Side-chain recognition between a minibinder and a bacterial SCO5389 family protein

Target, a bacterial SCO5389 family protein: MSLNVSTELIQQAEAGAVDEKAFAETIRESLPYAWQIVDKLSYRIHQEGMEWANYAVAPPSETERGQLLRMVGGDAIRRAVENHFKVKLAFQNCHNLAAFQPDAIDSAAYQEFTSIRTQILNQTPEFKDC

Starting design, a 70-residue minibinder: MDKLFKVLKSLAEQPPDDGFGIILSSDFSTITVRFKTDDDVYIVLKFSYKVLSKKKGVKVTNFGPFKIVN

This is the structural model for those sequences.
Amino acid sequence: MSLNVSTELIQQAEAGAVDEKAFAETIRESLPYAWQIVDKLSYRIHQEGMEWANYAVAPPSETERGQLLRMVGGDAIRRAVENHFKVKLAFQNCHNLAAFQPDAIDSAAYQEFTSIRTQILNQTPEFKDC
Amino acid sequence: MDKLFKVLKSLAEQPPDDGFGIILSSDFSTITVRFKTDDDVYIVLKFSYKVLSKKKGVKVTNFGPFKIVN
């Protein structure tokens, strides 16, 4: 199930000028568990002085895991990729969520997190169905 | 479905590196999405996929405003 977007966001998209804050607010309002994790990570960045942090706690239920899966429209992007390239993809029900300071996006940690190699290495046995 | 993708595509077409971004792996195994919170933190989420079927040799190339990694 995909993230619900408002009529206003759709109209903004048609005009080529989506408000990024309004999009983030849609996530916060629709997916409170997912945003709870965002808040925890933001706290680590701002209050604990971390350059980056990840969240490795298993969701407490299928409902909460579903919020992480829907958080940024991954299913909509998957479907678009499948249709365009004529491939079939099974979502592995696994994801990695991290937060970075803006000046950490050129860091080795960011490059490692976003690399194909880290995808394989970041799946842990403790995240069943992940 | 088309509505959400339209929003995501528009976000990804807007000026890059300062906000929203989508990264596709050339082997179809990952989709990475980045957005920025109003308190200036980048949130990055990475989805994993297993390829169930594709034609041999097909890779992600040139797909809208999205970045491709190898």

The site was broad and largely hydrophobic. The binder's first helix lay against target residues including Val18, Phe23 and Ile77. Its long third strand paired backbone to backbone with the target's strands between Lys88 and Phe100, while binder phenylalanines covered the helical surface around the target's Val81 and Phe85. All structures here were computed, and every gain, loss or lack of change was an estimate rather than a measurement.

The starting sequence served as the initial working design. The first variant changed Gln14 to Glu, in the loop after the binder's helix, where glutamine touched the target's Ala17 and Val18 and hydrogen bonded to the Val18 backbone. By the model, binding was about as likely as before, and the edit was not kept. Glutamate lost the hydrogen bond and only grazed the target's Gly16 and Ala17, which suggested that the bond contributed little.

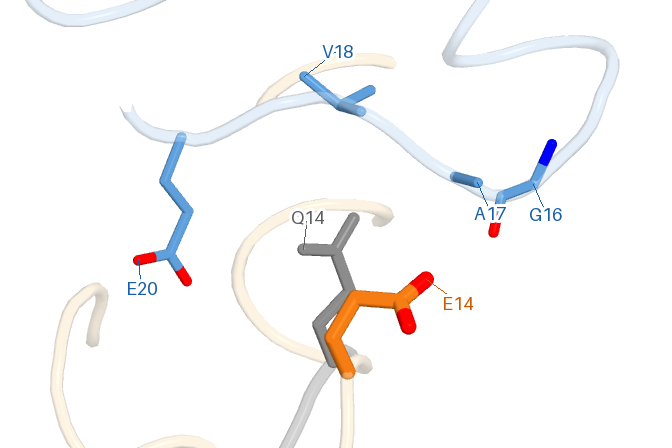
Gln14 to Glu near the target's Gly16, Ala17, Val18 and Glu20, with the old side chain in gray, the new in orange and target residues in blue. These views use one predicted model apiece and draw its polar contacts as dashes; a bond that most other predictions lack is treated as absent in the text.

Another loop edit, Asp39 to Lys, reversed the charge of a binder residue that rested against the target's His46 and bonded to it through the backbone. The predicted chance of binding held steady, so Asp39 stayed. Lysine gave up the packing but kept the backbone hydrogen bond, which needs no particular side chain.

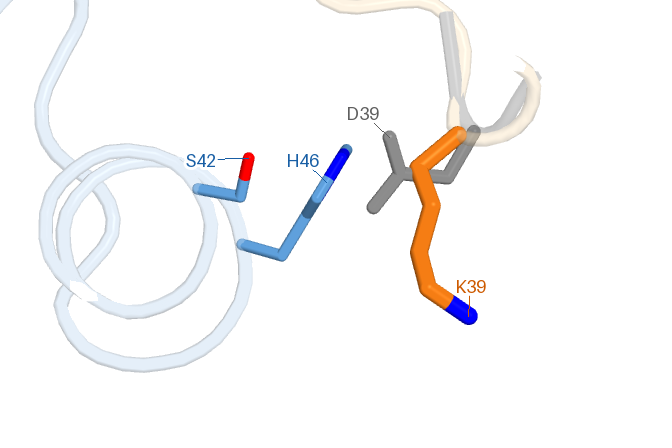
Asp39 to Lys beside the target's Ser42 and His46.

In the binder's third strand, Leu52 was changed to Arg. Leucine paired with the backbone of the target's Lys88 and lay across Lys88, Leu89 and Ala90. The model rated this variant about as likely to bind, and it was set aside. Arginine lost Leu89 but retained the rest, so the strand pairing probably mattered more than the side chain.

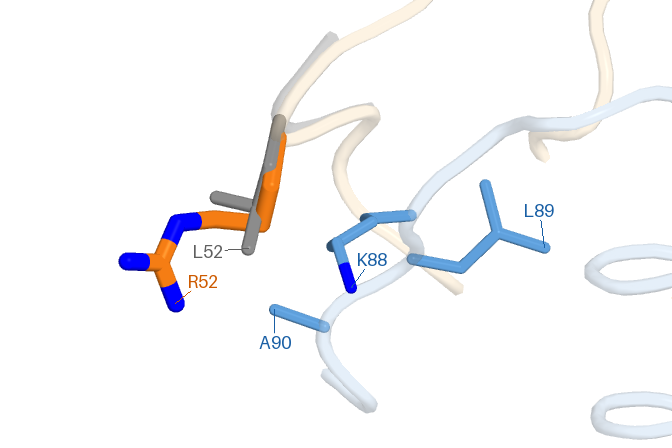
Leu52 to Arg against the target's Lys88, Leu89 and Ala90.

Leu8 to Met altered the binder's helix where it met the target's Phe23, Gly73 and Ile77. The modelled likelihood of binding was essentially unchanged, and leucine remained. Methionine reached Gly73 and Ile77 but not Phe23, which the binder's Leu4 now touched. A flexible nonpolar chain of similar size appeared to be an adequate substitute on this oily surface.

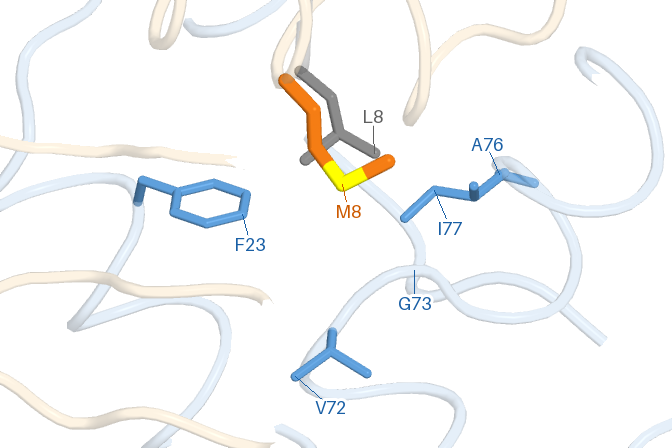
Leu8 to Met among the target's Phe23, Val72, Gly73, Ala76 and Ile77.

Ser29 to Phe enlarged a binder loop residue that had only brushed the target's Ile116. This variant was far less likely to bind, by the model, and was rejected. The ring reached the target's Val81, Phe85 and Leu89, but the binder's helix lost contacts, Leu4 with target Ala76 and Val7 with target Val5 and Ile10. Since the binder's Phe28 already covered Val81 and Phe85, another ring may have crowded the patch and shifted the fit elsewhere.

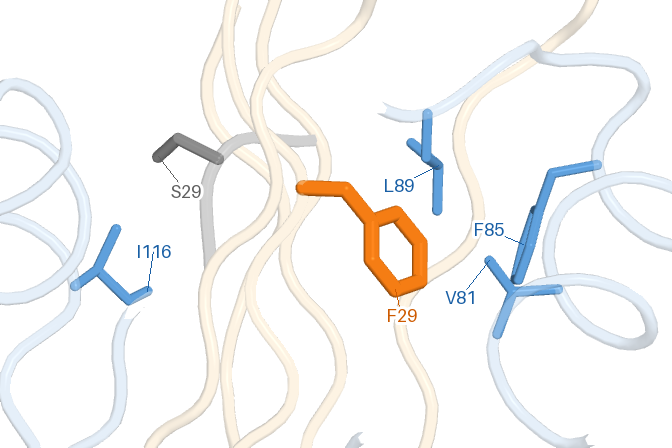
Ser29 to Phe with the target's Val81, Phe85, Leu89 and Ile116.

Asp39 to Gly removed the binder side chain that lay against the target's His46. Binding was predicted to be neither more nor less likely, and the working design stood. Like lysine, glycine preserved the backbone hydrogen bond, consistent with a position that worked mainly through its main chain.

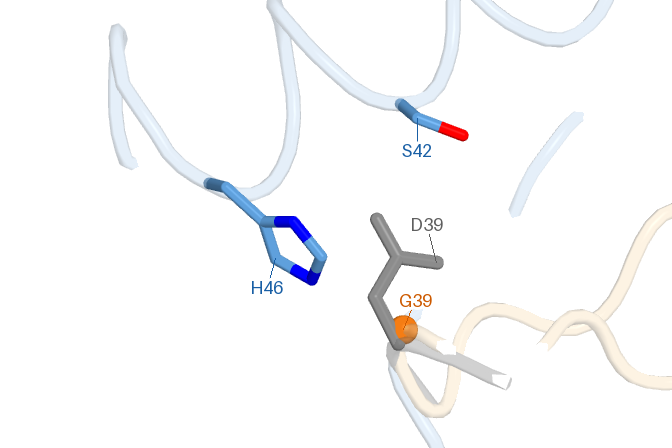
Asp39 to Gly near the target's Ser42 and His46.

Lys46 to Arg came next, in the binder's third strand. Lysine paired with the target's Asn96, leaned on Phe113 and hydrogen bonded to the backbones of Phe113 and Ser115. The model found no clear difference in the chance of binding, so lysine was retained. Arginine dropped the Ser115 bond, kept the others and added contact with the target's Thr118. Either long, positive side chain seemed able to reach these backbone oxygens well enough.

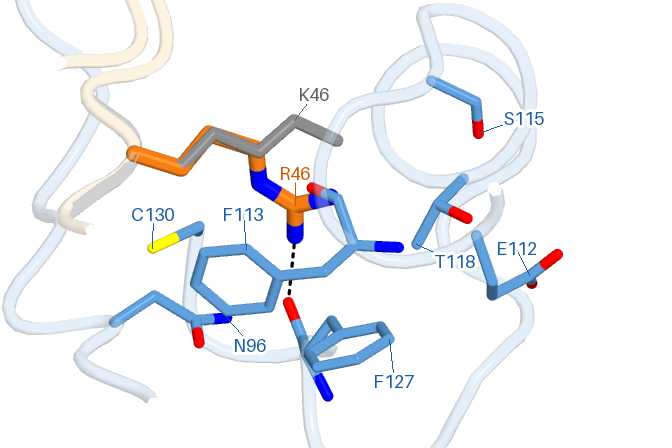
Lys46 to Arg among target residues including Asn96, Phe113, Ser115 and Thr118.

Leu52 to Phe put a ring where the binder's leucine spanned the target's Lys88, Leu89 and Ala90. The variant was about as likely to bind, by the model, and was not adopted. Phenylalanine touched only Lys88, with the backbone pairing intact. Together with the arginine result, this implied that side-chain packing here was of minor importance.

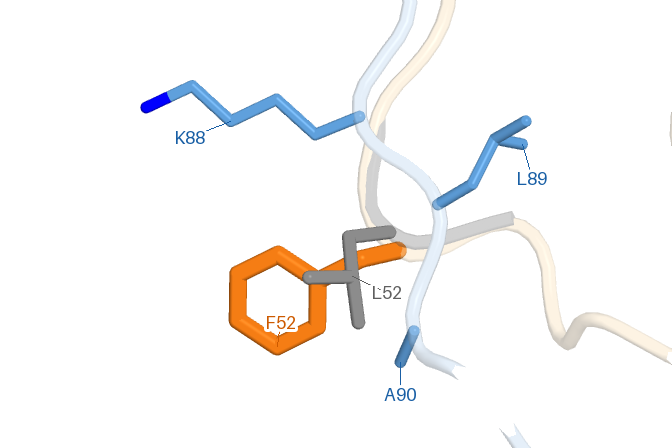
Leu52 to Phe over the target's Lys88, Leu89 and Ala90.

Ile22 to Thr made a residue of the binder's first strand smaller and more polar. Isoleucine had rested on the target's Ile77. By the model, binding became much less likely, and the edit was discarded. Threonine made no lasting contact with the target. The binder's Leu24 also lost target Val81, its Leu4 lost target Ser2, and its Lys46 lost the bond to target Ser115. Ile22 probably helped seat the hydrophobic cluster around Ile77, where a hydroxyl would be a poor replacement for hydrocarbon.

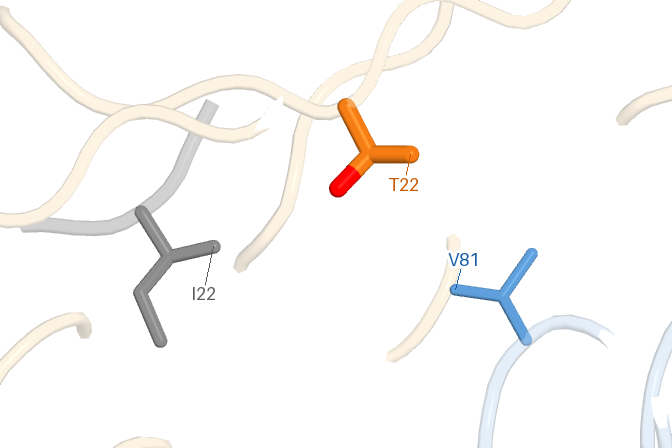
Ile22 to Thr near the target's Val81, with the old binder laid onto the new pose.

Val41 to Leu lengthened a side chain early in the binder's third strand, amid the target's Ser42, Ile45, His46 and Ala99. The computed chance of binding stayed level, and valine was kept. Leucine exchanged Ala99 for the target's Gln101, while the binder's Asp39 traded its earlier contacts for side-chain hydrogen bonds to target Ser42 and His46. This corner seemed able to rearrange around a somewhat larger residue.

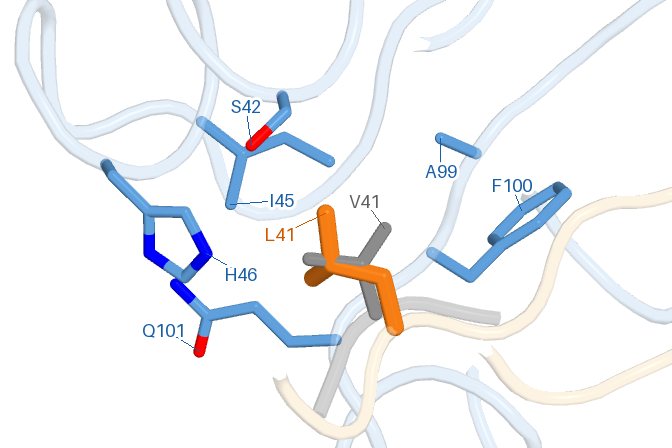
Val41 to Leu among the target's Ser42, Ile45, His46, Ala99, Phe100 and Gln101.

Next door, Tyr42 to Val shortened a binder residue that paired with the backbone of the target's Phe100 and touched Pro102 and Ile105. This left the design about as likely to bind in the model, and it was not carried forward. Valine kept those contacts and also met the Phe100 side chain, although the binder's Val41 lost target Ala99. A compact residue well suited to strands apparently sufficed.

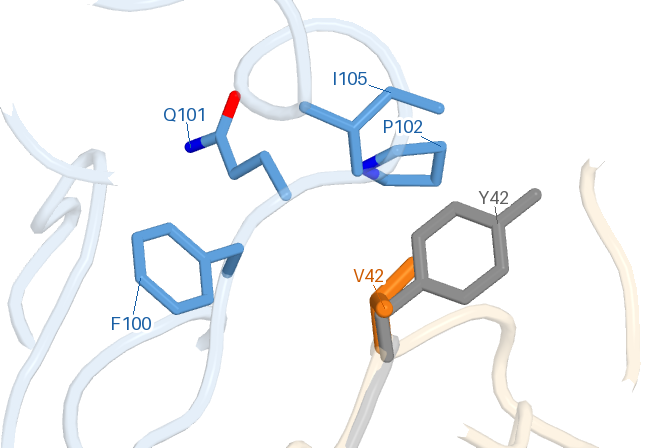
Tyr42 to Val beside the target's Phe100, Gln101, Pro102 and Ile105.

Phe47 to Tyr added a hydroxyl to a ring in the middle of the binder's third strand, set among the target's Leu69, Val72, Gly74 and Phe91. The variant was more likely to bind, by the model, and became the working design. The ring kept Leu69, Val72 and Gly74 and exchanged Phe91 for His95, while the hydroxyl came within hydrogen-bonding reach of the target backbone at Leu68, Leu69 and Val72. The likely benefit was a polar anchor gained without giving up aromatic packing. Burying a hydroxyl is costly unless it finds a partner, and this pocket offered main-chain partners.

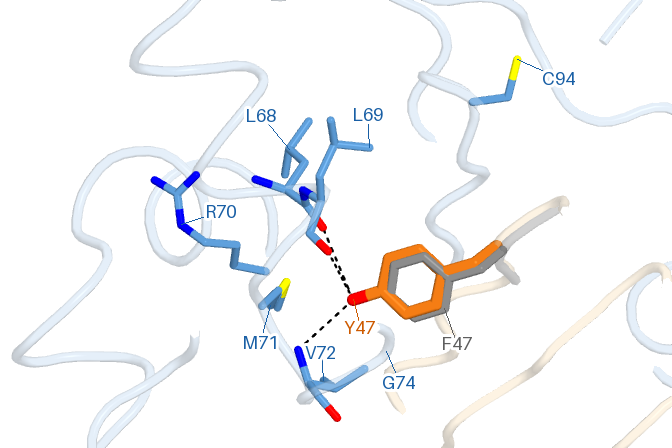
Phe47 to Tyr with the target's Leu68 through Val72, Gly74 and Cys94.

With Tyr47 in place, Leu11 was changed to Phe in the binder's helix, where leucine met the target's Val18, Glu20 and Phe23. The model judged the variant far less likely to bind, and Leu11 stayed. Phenylalanine touched the same residues, but the binder's Val7 lost target Phe23 and gained Ala13, its Leu8 lost target Gly73, and its Ile31 lost target Arg78. The bulkier ring may have nudged the helix out of its close fit.

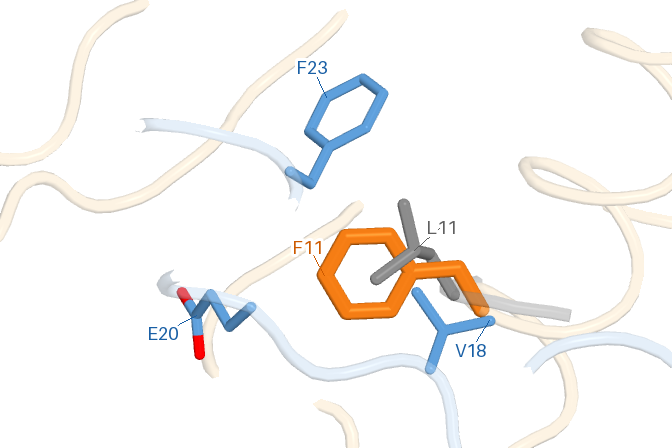
Leu11 to Phe against the target's Val18, Glu20 and Phe23.

Ser53 to Ala removed a hydroxyl at the end of the binder's third strand, where serine paired with the backbone of the target's Lys88. The predicted likelihood of binding hardly moved, and serine was retained. Alanine kept the pairing and added a nonpolar contact with Lys88, so the hydroxyl appeared dispensable.

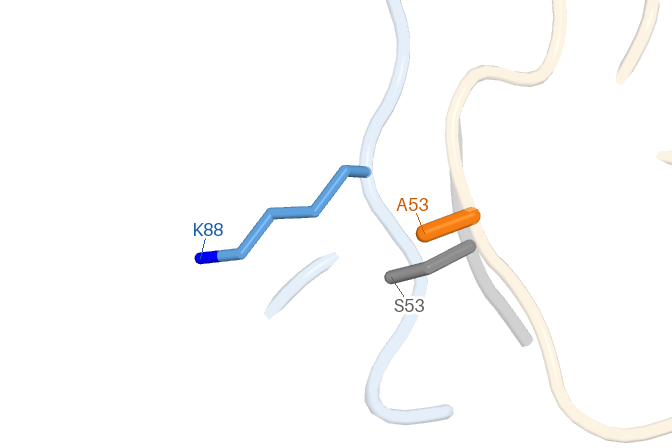
Ser53 to Ala beside the target's Lys88.

Val60 to Ile added a carbon to a binder loop residue lying against the target's Phe85. By the model, this made binding more likely, and the edit joined Tyr47 in the working design. Isoleucine still touched only Phe85, and the binder's Leu24 lost target Val81, so the contacts did not explain the gain. Fuller coverage of the Phe85 ring was one possibility.

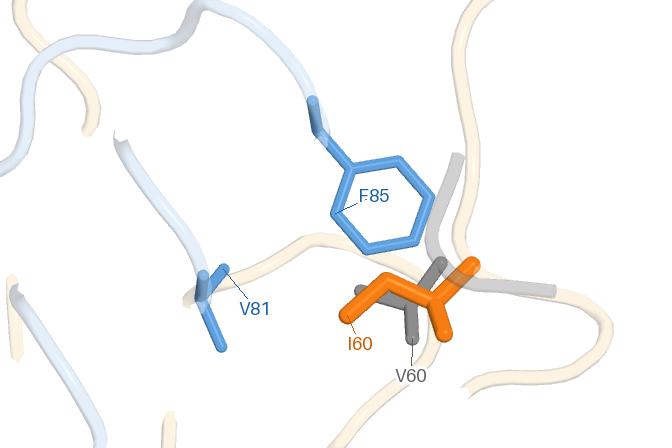
Val60 to Ile near the target's Val81 and Phe85.

Leu8 to Arg placed a charge in the binder's helix, at the residue facing the target's Phe23, Gly73 and Ile77. Binding was far less likely, by the model, and the edit was rejected. The variant could not be placed reliably on the target, so its contacts were unknown. Given that methionine had been tolerated, the probable cause was the cost of burying a large charged group against a nonpolar surface.

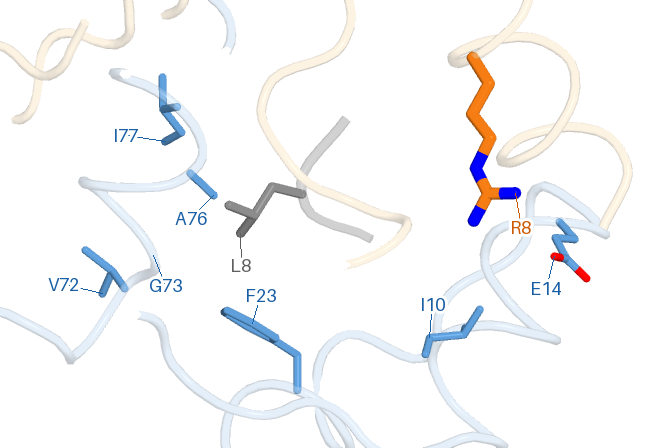
Leu8 to Arg near target residues including Phe23, Gly73 and Ile77, with the variant laid onto the earlier design's pose.

The best design overall carried Phe47 to Tyr and Val60 to Ile. By the model, it was far more likely to bind than the starting design, and its interface was predicted with confidence. In this structure, Tyr47 retained the hydrogen bond to the target's Leu68 backbone.

Final design: MDKLFKVLKSLAEQPPDDGFGIILSSDFSTITVRFKTDDDVYIVLKYSYKVLSKKKGVKITNFGPFKIVN

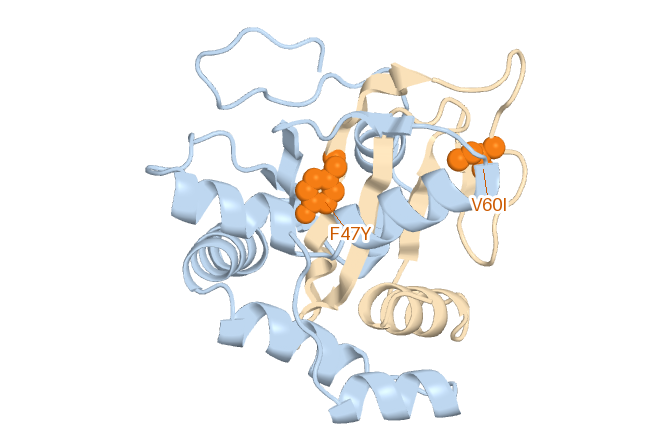
The whole final complex, with the target in pale blue, the binder in pale orange and the side chains that differ from the start as orange spheres.

For this target, the predictions favored a binder strand paired along the target's Lys88 to Phe100 region and supported by closely fitted hydrophobic side chains. They favored tyrosine at binder position 47, with its hydroxyl at the target backbone near Leu68, and isoleucine at 60, against target Phe85. Binder position 8 suited leucine or methionine, 11 suited leucine, and 22 suited isoleucine, covering the surface around the target's Phe23 and Ile77. Binder positions 14, 39, 41, 42, 46, 52 and 53 accepted the substitutions tried, most of them retaining a backbone hydrogen bond. The changes to avoid, by the model, were a charged arginine at 8, a smaller polar residue at 22, and a bulky ring at 11 or 29, even where that ring found new hydrophobic neighbours.